Interviewer: The target is a Ferritin/DPS domain-containing protein from Bacteria, and the binder is a nanobody.

Target sequence: MTDDIDIGVTNHSGEPGPEGEPGRYTLAEFVTLINEDLQNEWTHLQFYLYHASAVTGLHAEEYKEFLTEAAKGELNHVQQFLDCLYGFDFVQPCAGGHPLKTYTRIEDILIEAHTLERQVVANYAKRLEQLKSLDDKVAAAYLEVFYEDQLQDSFEDARHIQRILADVDHRQLRKLNMLDSRK

Starting nanobody, numbered straight along the chain: QVQLQESGGGLVQAGGSLRLSCAASERLSNILDMGWFRQAPGREREFLAQIIIVIGKAYYAESVKDRTTISRDNAKNTVYLEMNNLNADDTGIYFCAAGRLDDEYSYSEFAYWGQGTQVTVSS

Folding the sequences together gives this model.
């Protein structure tokens, strides 16, 4: 059944190995999940880059710097996922992300960024559990290290955003009139 | 839904140690992360420690990192907090918290909380 691979279909025969099964993933099925994760990494890159340019007002240069550095980090993740996927020959990697939600206030931008990072962390924790059921044990060993690194990076980003959110709330409560220029 | 049960609180001498347990109502493999917080009377709840279950990575508040350890026991579905060199400022209610992998909640840090266990440090 090699035809599925040759035609570049990302969903192989519709047999994910999840719930209710004694539960094995084939490598081809798992690669489809990696491609979905790549799409999310594209979305994060686009989110950070877009909002780095959109942020204005008091402290805008600090927020722009943070969001720009976050975008560079996500670009690195996208590259790592692309390199990973091209190593397997099963699918055509995603070339873009999901449509963005856009925001005008830095608080809303940071809340959404934190949500996105936590969602990624949860998703990669699930991938690590799913890898225990992958039949290809050599690929599983490689992918375990890959996803552990991605998970840790995203978790640390979520923690960093949480600290920035606490600082933004403090500044907003004491200096509201100084932030009016962002409206 | 995850239910969390703290135990191991009580009266501790200054300079002593505590070891708290947090038993989860389901397998730890369904949990993303767990953390410990405390609240002294009249104060806001304070973060102490957090562990990512699947990879075992731990994070600590700067104020307590030199004397605090968070760990997990997957077989017992339990996370532990150990803290040494206690002083009166460590008195408070200690809470365990968890985030589930499958939760729809905004993925804010923690959706599930235990009822807390009192720790009192006598001088």
């Amino acid at each position: 059944m090699t035809d599925d691979i040759d035609i570049g279909v990302t969903n192989h025969s519709g047999e994910p190995g999840p719930e209710g099964e004694p539960g094995r993933y084939t490598l081809a099925e798992f690669v489809t999940l990696i491609n979905e994760d790549l799409q999310n990494e594209w979305t994060h890159l686009q989110f950070y880059l877009y909002h780095a340019s959109a942020v204005t007002g008091l402290h805008a240069e600090e927020y722009k710097e943070f969001l720009t550095e976050a975008a560079k980090g996500e670009l690195n993740h996208v590259q790592q996922f692309l390199d990973c996927l091209y190593g397997f020959d099963f699918v055509q990697p995603c070339a873009g992300g999901h449509p963005l939600k856009t925001y005008t206030r830095i608080e809303d931008i940071l809340i959404e960024a934190h949500t996105l990072e936590r969602q990624v962390v949860a998703n990669y924790a699930k991938r690590l559990e799913q890898l225990k059921s992958l039949d290809d044990k050599v690929a599983a060993a490689y992918l375990e290290v890959f996803y552990e690194d991605q998970l840790q990076d995203s978790f640390e980003d979520a923690r960093h955003i949480q600290r920035i959110l606490a600082d933004v709330d403090h500044r907003q409560l004491r200096k509201l009139n100084m932030l009016d220029s962002r409206k | 839904q995850v239910q969390l049960q703290e135990s191991g609180g009580g009266l501790v001498q200054a300079g002593g140690s505590l070891r708290l347990s947090c038993a989860a109502s389901e397998r730890l493999s369904n949990i993303l992360d767990m953390g410990w917080f405390r609240q002294a009377p009249g104060r806001e709840r304070e973060f102490l420690a957090q562990i990512i279950i699947v990879i075992g990575k731990a994070y600590y508040a700067e104020s307590v990192k030199d004397r605090t350890t968070i760990s997990r026991d997957n077989a017992k579905n339990t996370v532990y907090l150990e803290m040494n060199n206690l002083n009166a400022d460590d008195t408070g209610i200690y809470f365990c918290a968890a985030g589930r992998l499958d939760d729809e909640y905004s993925y804010s840090e923690f959706a599930y909380w235990g009822q807390g266990t009192q720790v009192t440090v006598s001088s």

Every shift in binding discussed here, like every structure, is a computed prediction and not a measurement. What does phenylalanine in place of Leu32 do to binding?

Designer: It is predicted to weaken binding, by a large margin. Leu32 sits in the nanobody's first binding loop, CDR1, where it rests against the target's Val121 and Ala122. With Phe32, the model no longer finds a placement it can trust, so there are no new contacts to read. A likely reason is size: the aromatic ring is bulkier than leucine's side chain and may not fit against this patch. The parent stays as it was, with Leu32.

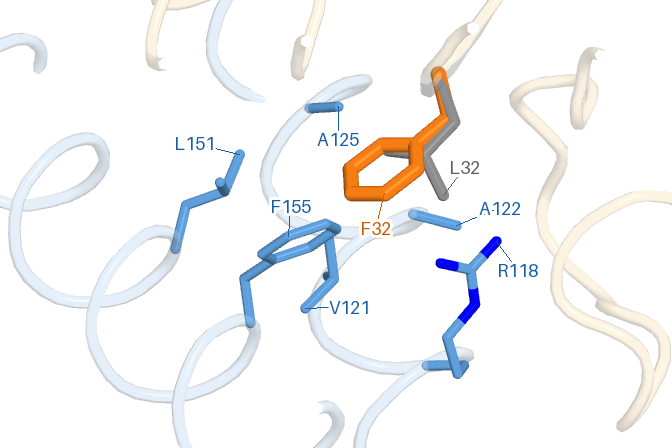
Phenylalanine (orange) in place of Leu32 (gray), laid onto the parent's pose near the target's Val121 and Ala122 (blue). Dashes in these pictures mark polar contacts in a single prediction; only those that persist from model to model count as bonds in the text.

Interviewer: Judge the candidate with glutamate in place of Asp33 and tyrosine in place of Ile55: does binding to the target drop?

Designer: Yes, the prediction is that it drops a long way. In the parent, Asp33 in CDR1 forms a salt bridge with the target's Arg118 and touches its Phe155. Ile55, in the second loop, CDR2, packs against the target's Glu148 and Leu151. The candidate has no reliable pose, so neither set of contacts can be followed. Glutamate keeps the negative charge but is longer, while tyrosine is larger and more polar than isoleucine. Either could be the trouble, and this pair can't separate them. Both changes are dropped.

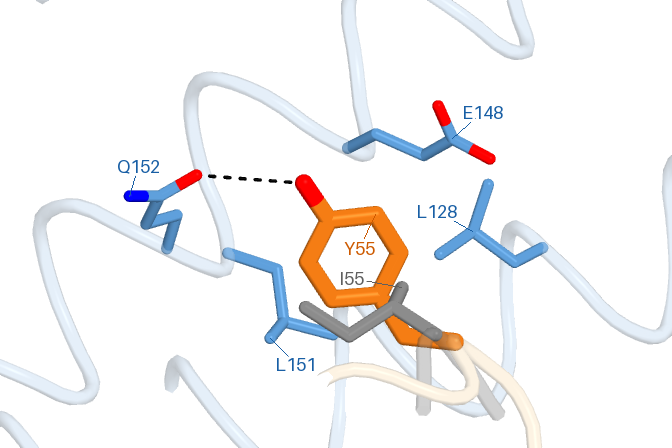
Tyrosine in place of Ile55, beside the target's Glu148 and Leu151.

Interviewer: Would tyrosine in place of Val54 help or hurt the interaction with the target?

Designer: Hurt, and badly, according to the prediction. Val54 is in CDR2, against the target's Ala125 and Leu128. Tyr54 keeps both contacts and adds Glu129, so locally it looks like a gain. The cost appears elsewhere in the binder: Asp33 loses its salt bridge with Arg118, Leu32 loses Ala122, and Tyr59 loses Arg159. Some new contacts form, including a hydrogen bond from the backbone of Tyr107 to the target's Gln162, but they don't seem to compensate. The larger side chain probably disturbs how the nanobody sits. The parent keeps Val54.

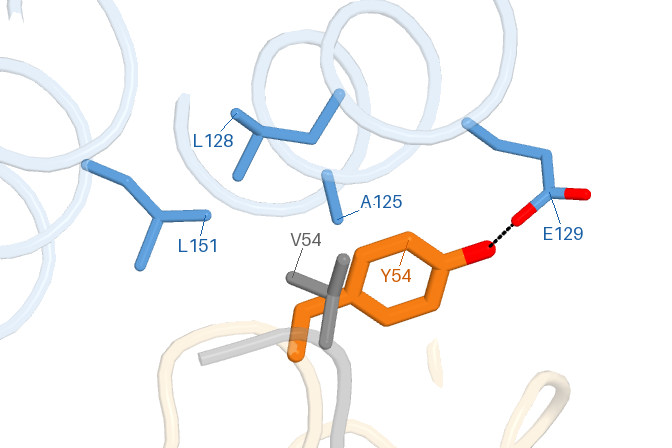
Tyrosine in place of Val54, with the target's Ala125, Leu128 and Glu129.

Interviewer: Could you give me your verdict on tyrosine in place of Asp33: a help, a hindrance, or neither for binding the target?

Designer: A hindrance, and a large one by prediction. The parent's Asp33 pairs its negative charge with the positive charge of the target's Arg118. Tyrosine is neutral at this position and much bulkier, and the model can't place the candidate with any confidence. Losing the charge pairing is a plausible cause, though without a dependable pose it remains an inference. Asp33 stays.

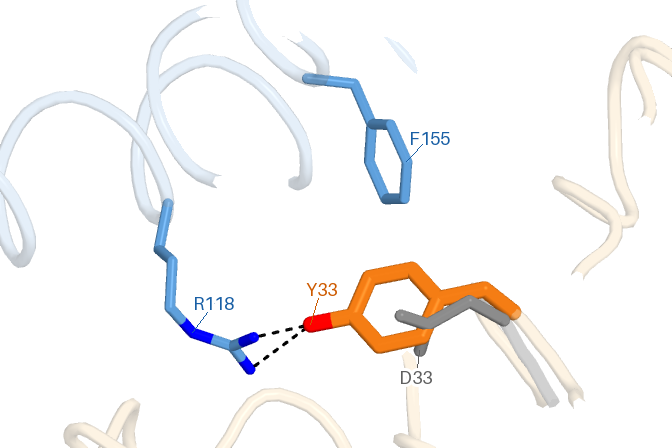
Tyrosine in place of Asp33, facing the target's Arg118 and Phe155.

Interviewer: What do isoleucine in place of Leu101 and aspartate in place of Glu109, made together, do to binding?

Designer: They are predicted to strengthen it, so both go into the parent. These residues are in the third loop, CDR3. Leu101 packs against the target's Ala122 and Lys126; Ile101 keeps Lys126 and trades Ala122 for Ala125. Glu109 has only a hydrogen bond from its backbone to Arg118. Asp109 keeps that bond and adds a salt bridge with Arg118 and a hydrogen bond to the target's His114. The added charge pairing is an appealing explanation, but the changes arrive together, so neither can claim the gain.

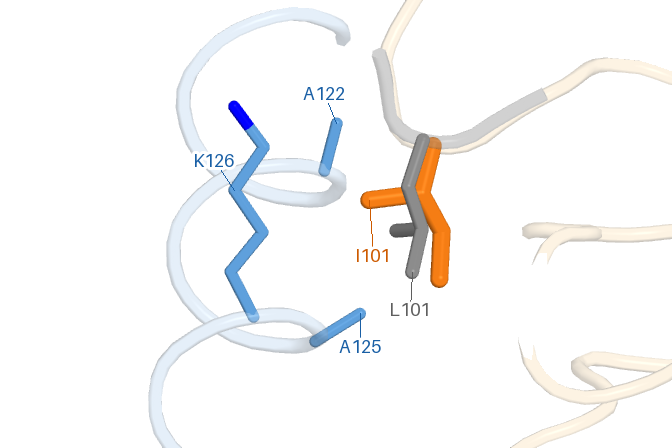
Isoleucine in place of Leu101, near the target's Ala122, Ala125 and Lys126.

Interviewer: Judge the candidate with glycine in place of Ile52 and phenylalanine in place of Tyr59: does binding to the target drop?

Designer: Yes, it drops sharply in the prediction. Both positions are in CDR2. Ile52 packs against the target's Leu151 and Phe155; Tyr59 touches Phe155, Glu156 and Arg159, and hydrogen-bonds to Glu156. The candidate gives no pose worth reading. Glycine has no side chain to cover the greasy patch, and phenylalanine lacks the hydroxyl that tyrosine can use for hydrogen bonding. Either loss might matter, and the pair doesn't say which. The parent keeps Ile52 and Tyr59.

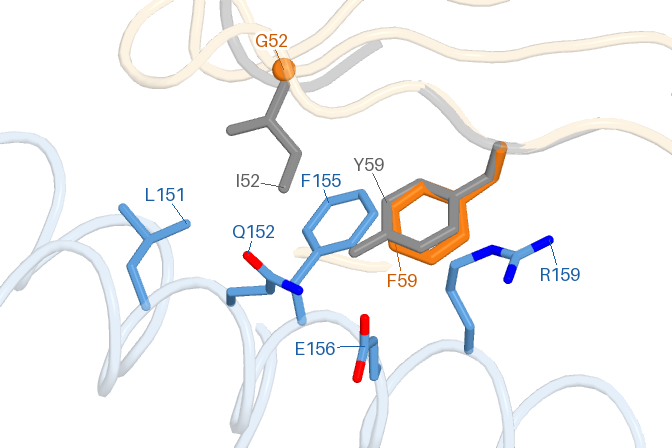
Glycine in place of Ile52 and phenylalanine in place of Tyr59, laid onto the parent's pose by the target's Leu151, Phe155, Glu156 and Arg159.

Interviewer: Would leucine in place of Ile52, together with alanine in place of Gly99, help or hurt the interaction with the target?

Designer: Help, the prediction says, and both changes are carried forward. Leu52 holds the same two target residues as Ile52, Leu151 and Phe155. Nearby in CDR2, Val54 picks up Leu151 and Ile55 picks up Gln152. Position 99, in CDR3, makes only marginal contact with Arg118 before and after. Leucine is as greasy as isoleucine but differently shaped, which may let the loop settle more closely. Still, the two changes aren't tested apart.

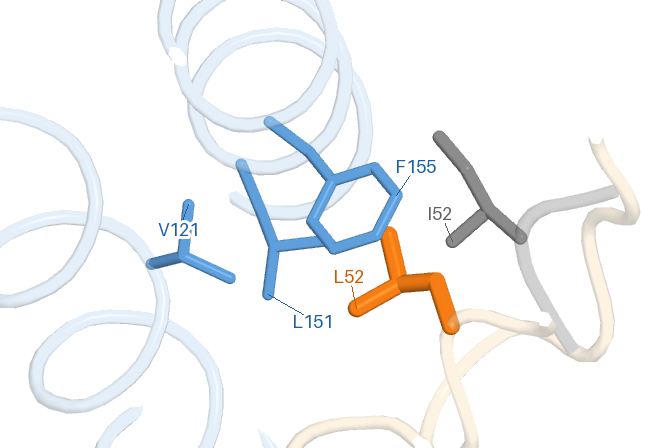
Leucine in place of Ile52, against the target's Leu151 and Phe155.

Interviewer: Could you give me your verdict on glutamine in place of both Asp33 and Tyr107: a help, a hindrance, or neither for binding the target?

Designer: A hindrance, with a large predicted loss. Gln33 still touches Phe155, but the salt bridge with Arg118 is gone, as expected when a neutral side chain replaces a charged one. Tyr107, in CDR3, has a backbone hydrogen bond to Arg118 and packs against the target's Gln119 and Ala122. Gln107 loses all of that and only grazes Ile111 and His114. Ile55 also lets go of Leu151. The pair alone doesn't show which change does the damage. Both are left out.

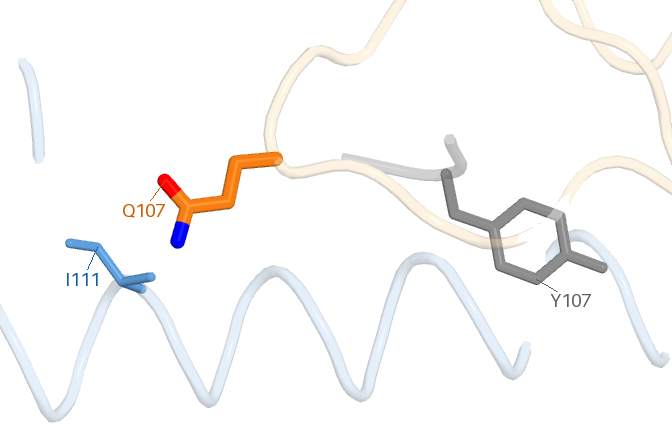
Glutamine in place of Tyr107, near the target's Ile111, with the parent laid onto the candidate's pose.

Interviewer: What does valine in place of Tyr107 do on its own?

Designer: Nothing notable; binding is predicted to hold steady. That is striking, because Val107 has no lasting contact with the target, whereas Tyr107 has its backbone bond to Arg118 and its packing on Gln119 and Ala122. Those contacts apparently contribute little to the prediction in this parent. With no improvement, the parent keeps Tyr107.

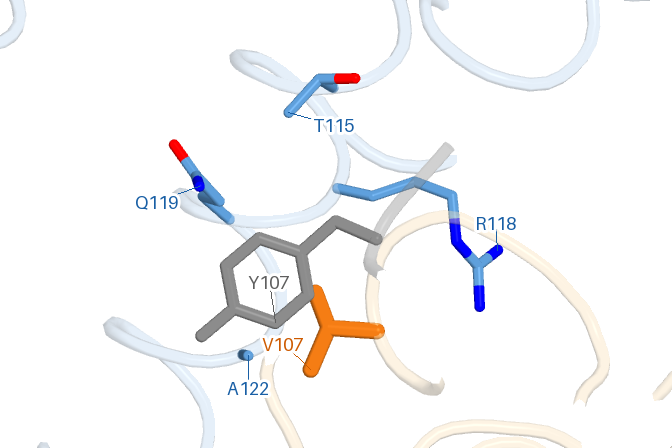
Valine in place of Tyr107, near the target's Arg118, Gln119 and Ala122.

Interviewer: Judge the candidate with aspartate in place of Tyr107: does binding to the target drop?

Designer: No, the prediction has it holding steady. Asp107 gives up the tyrosine's contacts and comes only loosely near the target's Ile111. A small greasy side chain and a charged one are thus both tolerated here, which suggests that position 107 isn't critical in this parent. Tyr107 remains.

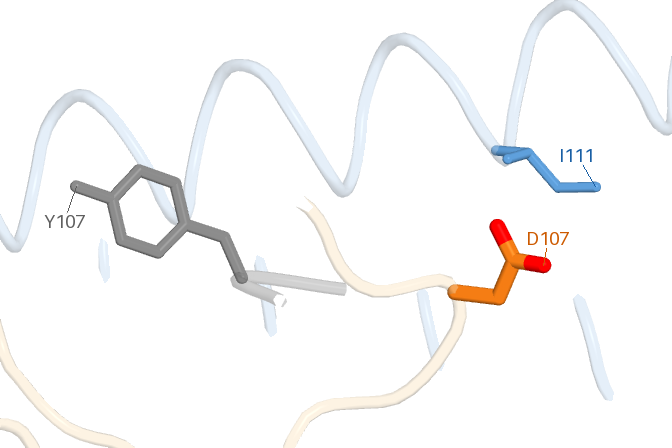
Aspartate in place of Tyr107, near the target's Ile111, with the parent laid onto the candidate's pose.

Interviewer: Would arginine in place of Asp33, with glycine in place of Tyr107, help or hurt the interaction with the target?

Designer: Hurt, by a wide predicted margin. The model offers no pose it can stand behind. Arg33 would put a positive charge where Asp33 meets the positive Arg118, so repulsion is a reasonable suspect. Position 107 has already tolerated two other replacements, which makes it the less likely culprit, but glycine there isn't tested alone. The parent is unchanged.

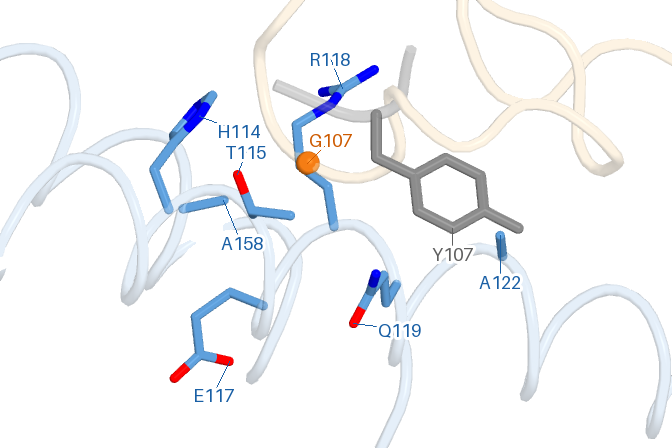
Glycine in place of Tyr107, laid onto the parent's pose near the target's Arg118, Gln119 and Ala122.

Interviewer: Could you give me your verdict on alanine in place of Tyr59: a help, a hindrance, or neither for binding the target?

Designer: A hindrance; the predicted loss is plain, though not among the largest. Ala59 still touches Phe155 and Arg159 but loses Glu156, both the contact and the hydrogen bond. The whole pose shifts. The binder's Phe47 now reaches Arg159, and Lys57 reaches Phe155 and Glu156, while Val54 loses Leu151. Alanine has neither the ring nor the hydroxyl of tyrosine, and the neighbors seem to fill in only partly. Tyr59 stays.

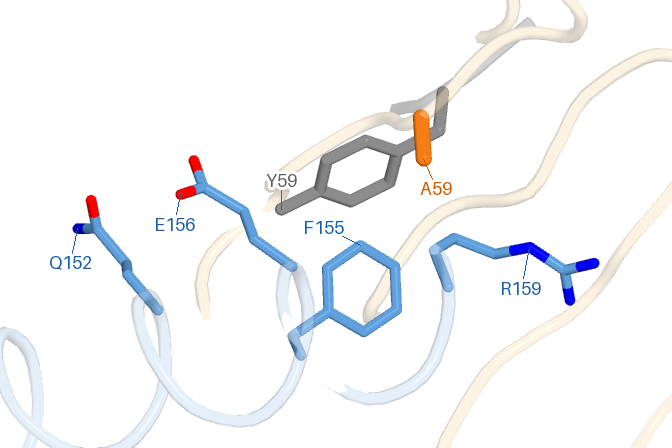
Alanine in place of Tyr59, by the target's Phe155, Glu156 and Arg159.

Interviewer: What do phenylalanine in place of Leu32 and leucine in place of Tyr59 do to binding?

Designer: They are predicted to weaken it greatly. No believable pose emerges, so the fate of Leu32's contacts with Val121 and Ala122, and of Tyr59's with Phe155, Glu156 and Arg159, is unknown. Phe32 alone already does large predicted harm in the original parent, so it may well be enough here. Leucine at 59 also lacks a hydroxyl, but its share can't be isolated. Neither change is kept.

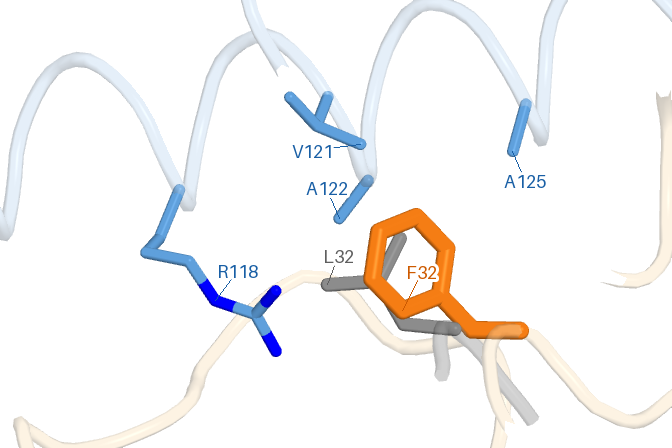
Phenylalanine in place of Leu32, near the target's Val121 and Ala122.

Interviewer: Judge the candidate with tryptophan in place of Asp33 and phenylalanine in place of Leu52: does binding to the target drop?

Designer: Yes, and the predicted drop is large. Once more the model can't settle on a pose. Tryptophan removes the negative charge that pairs with Arg118, which fits the losses seen with other neutral residues at 33. Phe52 is greasy like Leu52 but bulkier, and whether Leu151 and Phe155 could accommodate it stays open, since the changes come together. The parent keeps Asp33 and Leu52.

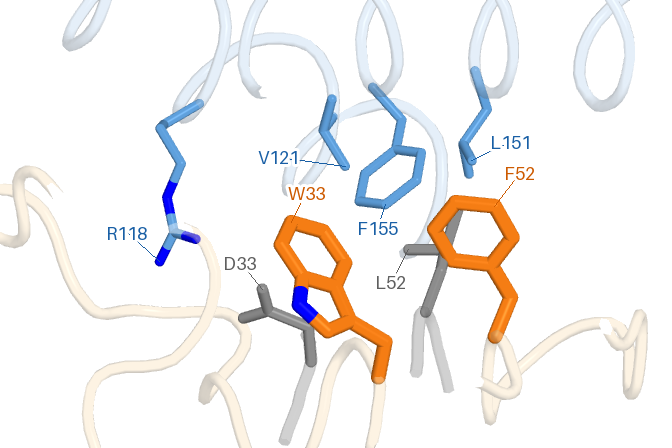
Tryptophan in place of Asp33 and phenylalanine in place of Leu52, near the target's Arg118, Leu151 and Phe155.

Interviewer: Would proline in place of Tyr105 help or hurt the interaction with the target?

Designer: Help, by prediction, and this single change joins the parent. Tyr105, in CDR3, has no lasting contact with the target. Pro105 packs against Thr115, Arg118 and Gln119, and Asp109 gains packing on Arg118. Proline is also more rigid than tyrosine, which may help hold the loop in place, but the new contacts are the firmer evidence.

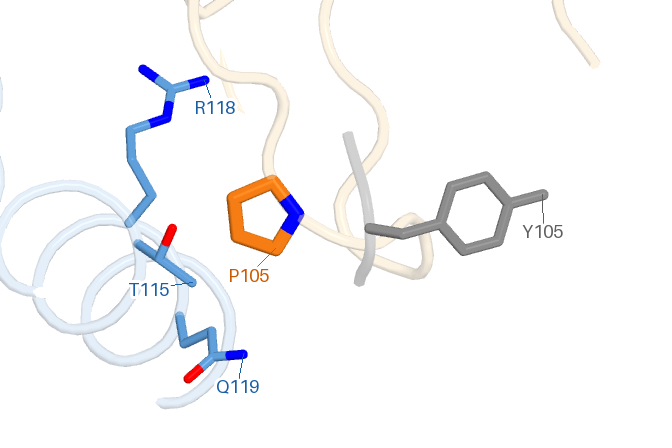
Proline in place of Tyr105, against the target's Thr115, Arg118 and Gln119, with the parent laid onto the candidate's pose.

Interviewer: Could you give me your verdict on tyrosine in place of Leu32 with leucine in place of Ile55: a help, a hindrance, or neither for binding the target?

Designer: A hindrance, with a plain predicted loss. The local contacts don't explain it well. Tyr32 keeps Val121 and Ala122 and adds packing and a hydrogen bond to Arg118. Leu55 keeps Glu148, Leu151 and Gln152, and Lys57 even gains a salt bridge with Glu156. Against that, Pro105 loses Thr115 and Arg118. Perhaps the larger Tyr32 crowds the Arg118 area, but the pair leaves this unsettled. The parent keeps Leu32 and Ile55.

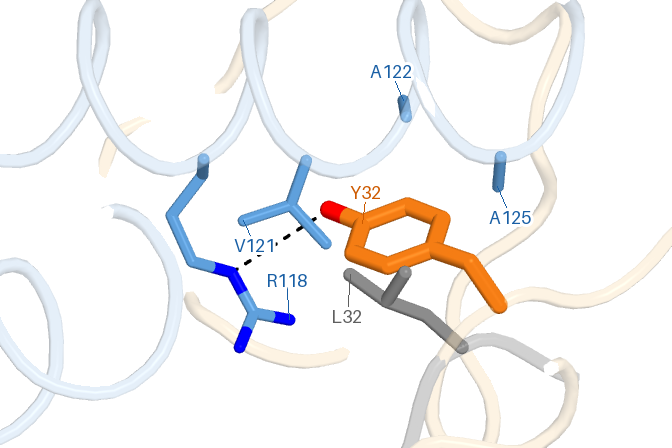
Tyrosine in place of Leu32, near the target's Arg118, Val121 and Ala122.

Interviewer: So which design ends up best?

Designer: The parent carrying Leu52, Ala99, Ile101, Pro105 and Asp109, which is predicted to bind far better than the starting nanobody.

Final nanobody: QVQLQESGGGLVQAGGSLRLSCAASERLSNILDMGWFRQAPGREREFLAQILIVIGKAYYAESVKDRTTISRDNAKNTVYLEMNNLNADDTGIYFCAAARIDDEPSYSDFAYWGQGTQVTVSS

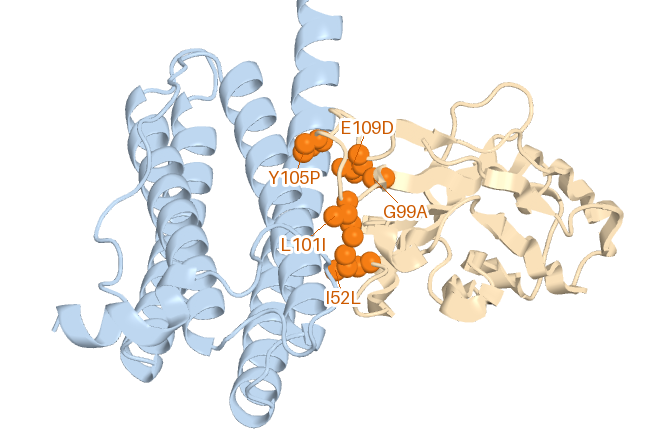
The whole final complex, with the target in pale blue, the nanobody in pale orange, and the side chains that differ from the start as orange spheres.

Interviewer: What does this target want from a binder?

Designer: The predictions favor a negative charge facing Arg118. Aspartate at 33 is the clearest case: all five replacements fare far worse, though only tyrosine is tested alone. Asp109 adds a second charge pairing there, but its gain is shared with Ile101.

Along Val121, Ala122, Ala125, Leu128, Leu151 and Phe155, they favor compact, greasy side chains: leucine at 32 and 52, valine at 54, isoleucine at 55 and 101. Avoid aromatic residues at 32 and 54. The warnings against glycine or phenylalanine at 52, and against tyrosine or leucine at 55, are weaker, because those changes always come with others.

Keep tyrosine at 59, where it meets Phe155, Glu156 and Arg159; alanine alone costs binding. Proline at 105 is favored for its contacts with Thr115, Arg118 and Gln119. Position 107 looks permissive, though it was tested before Pro105 arrived, and in the final model Tyr107 touches Ile111 and Leu165 and hydrogen-bonds to Asp169.

Finally, don't judge a change by its own contacts alone. Tyr54 gains a contact locally, yet is predicted to bind far worse as Asp33 loses its salt bridge.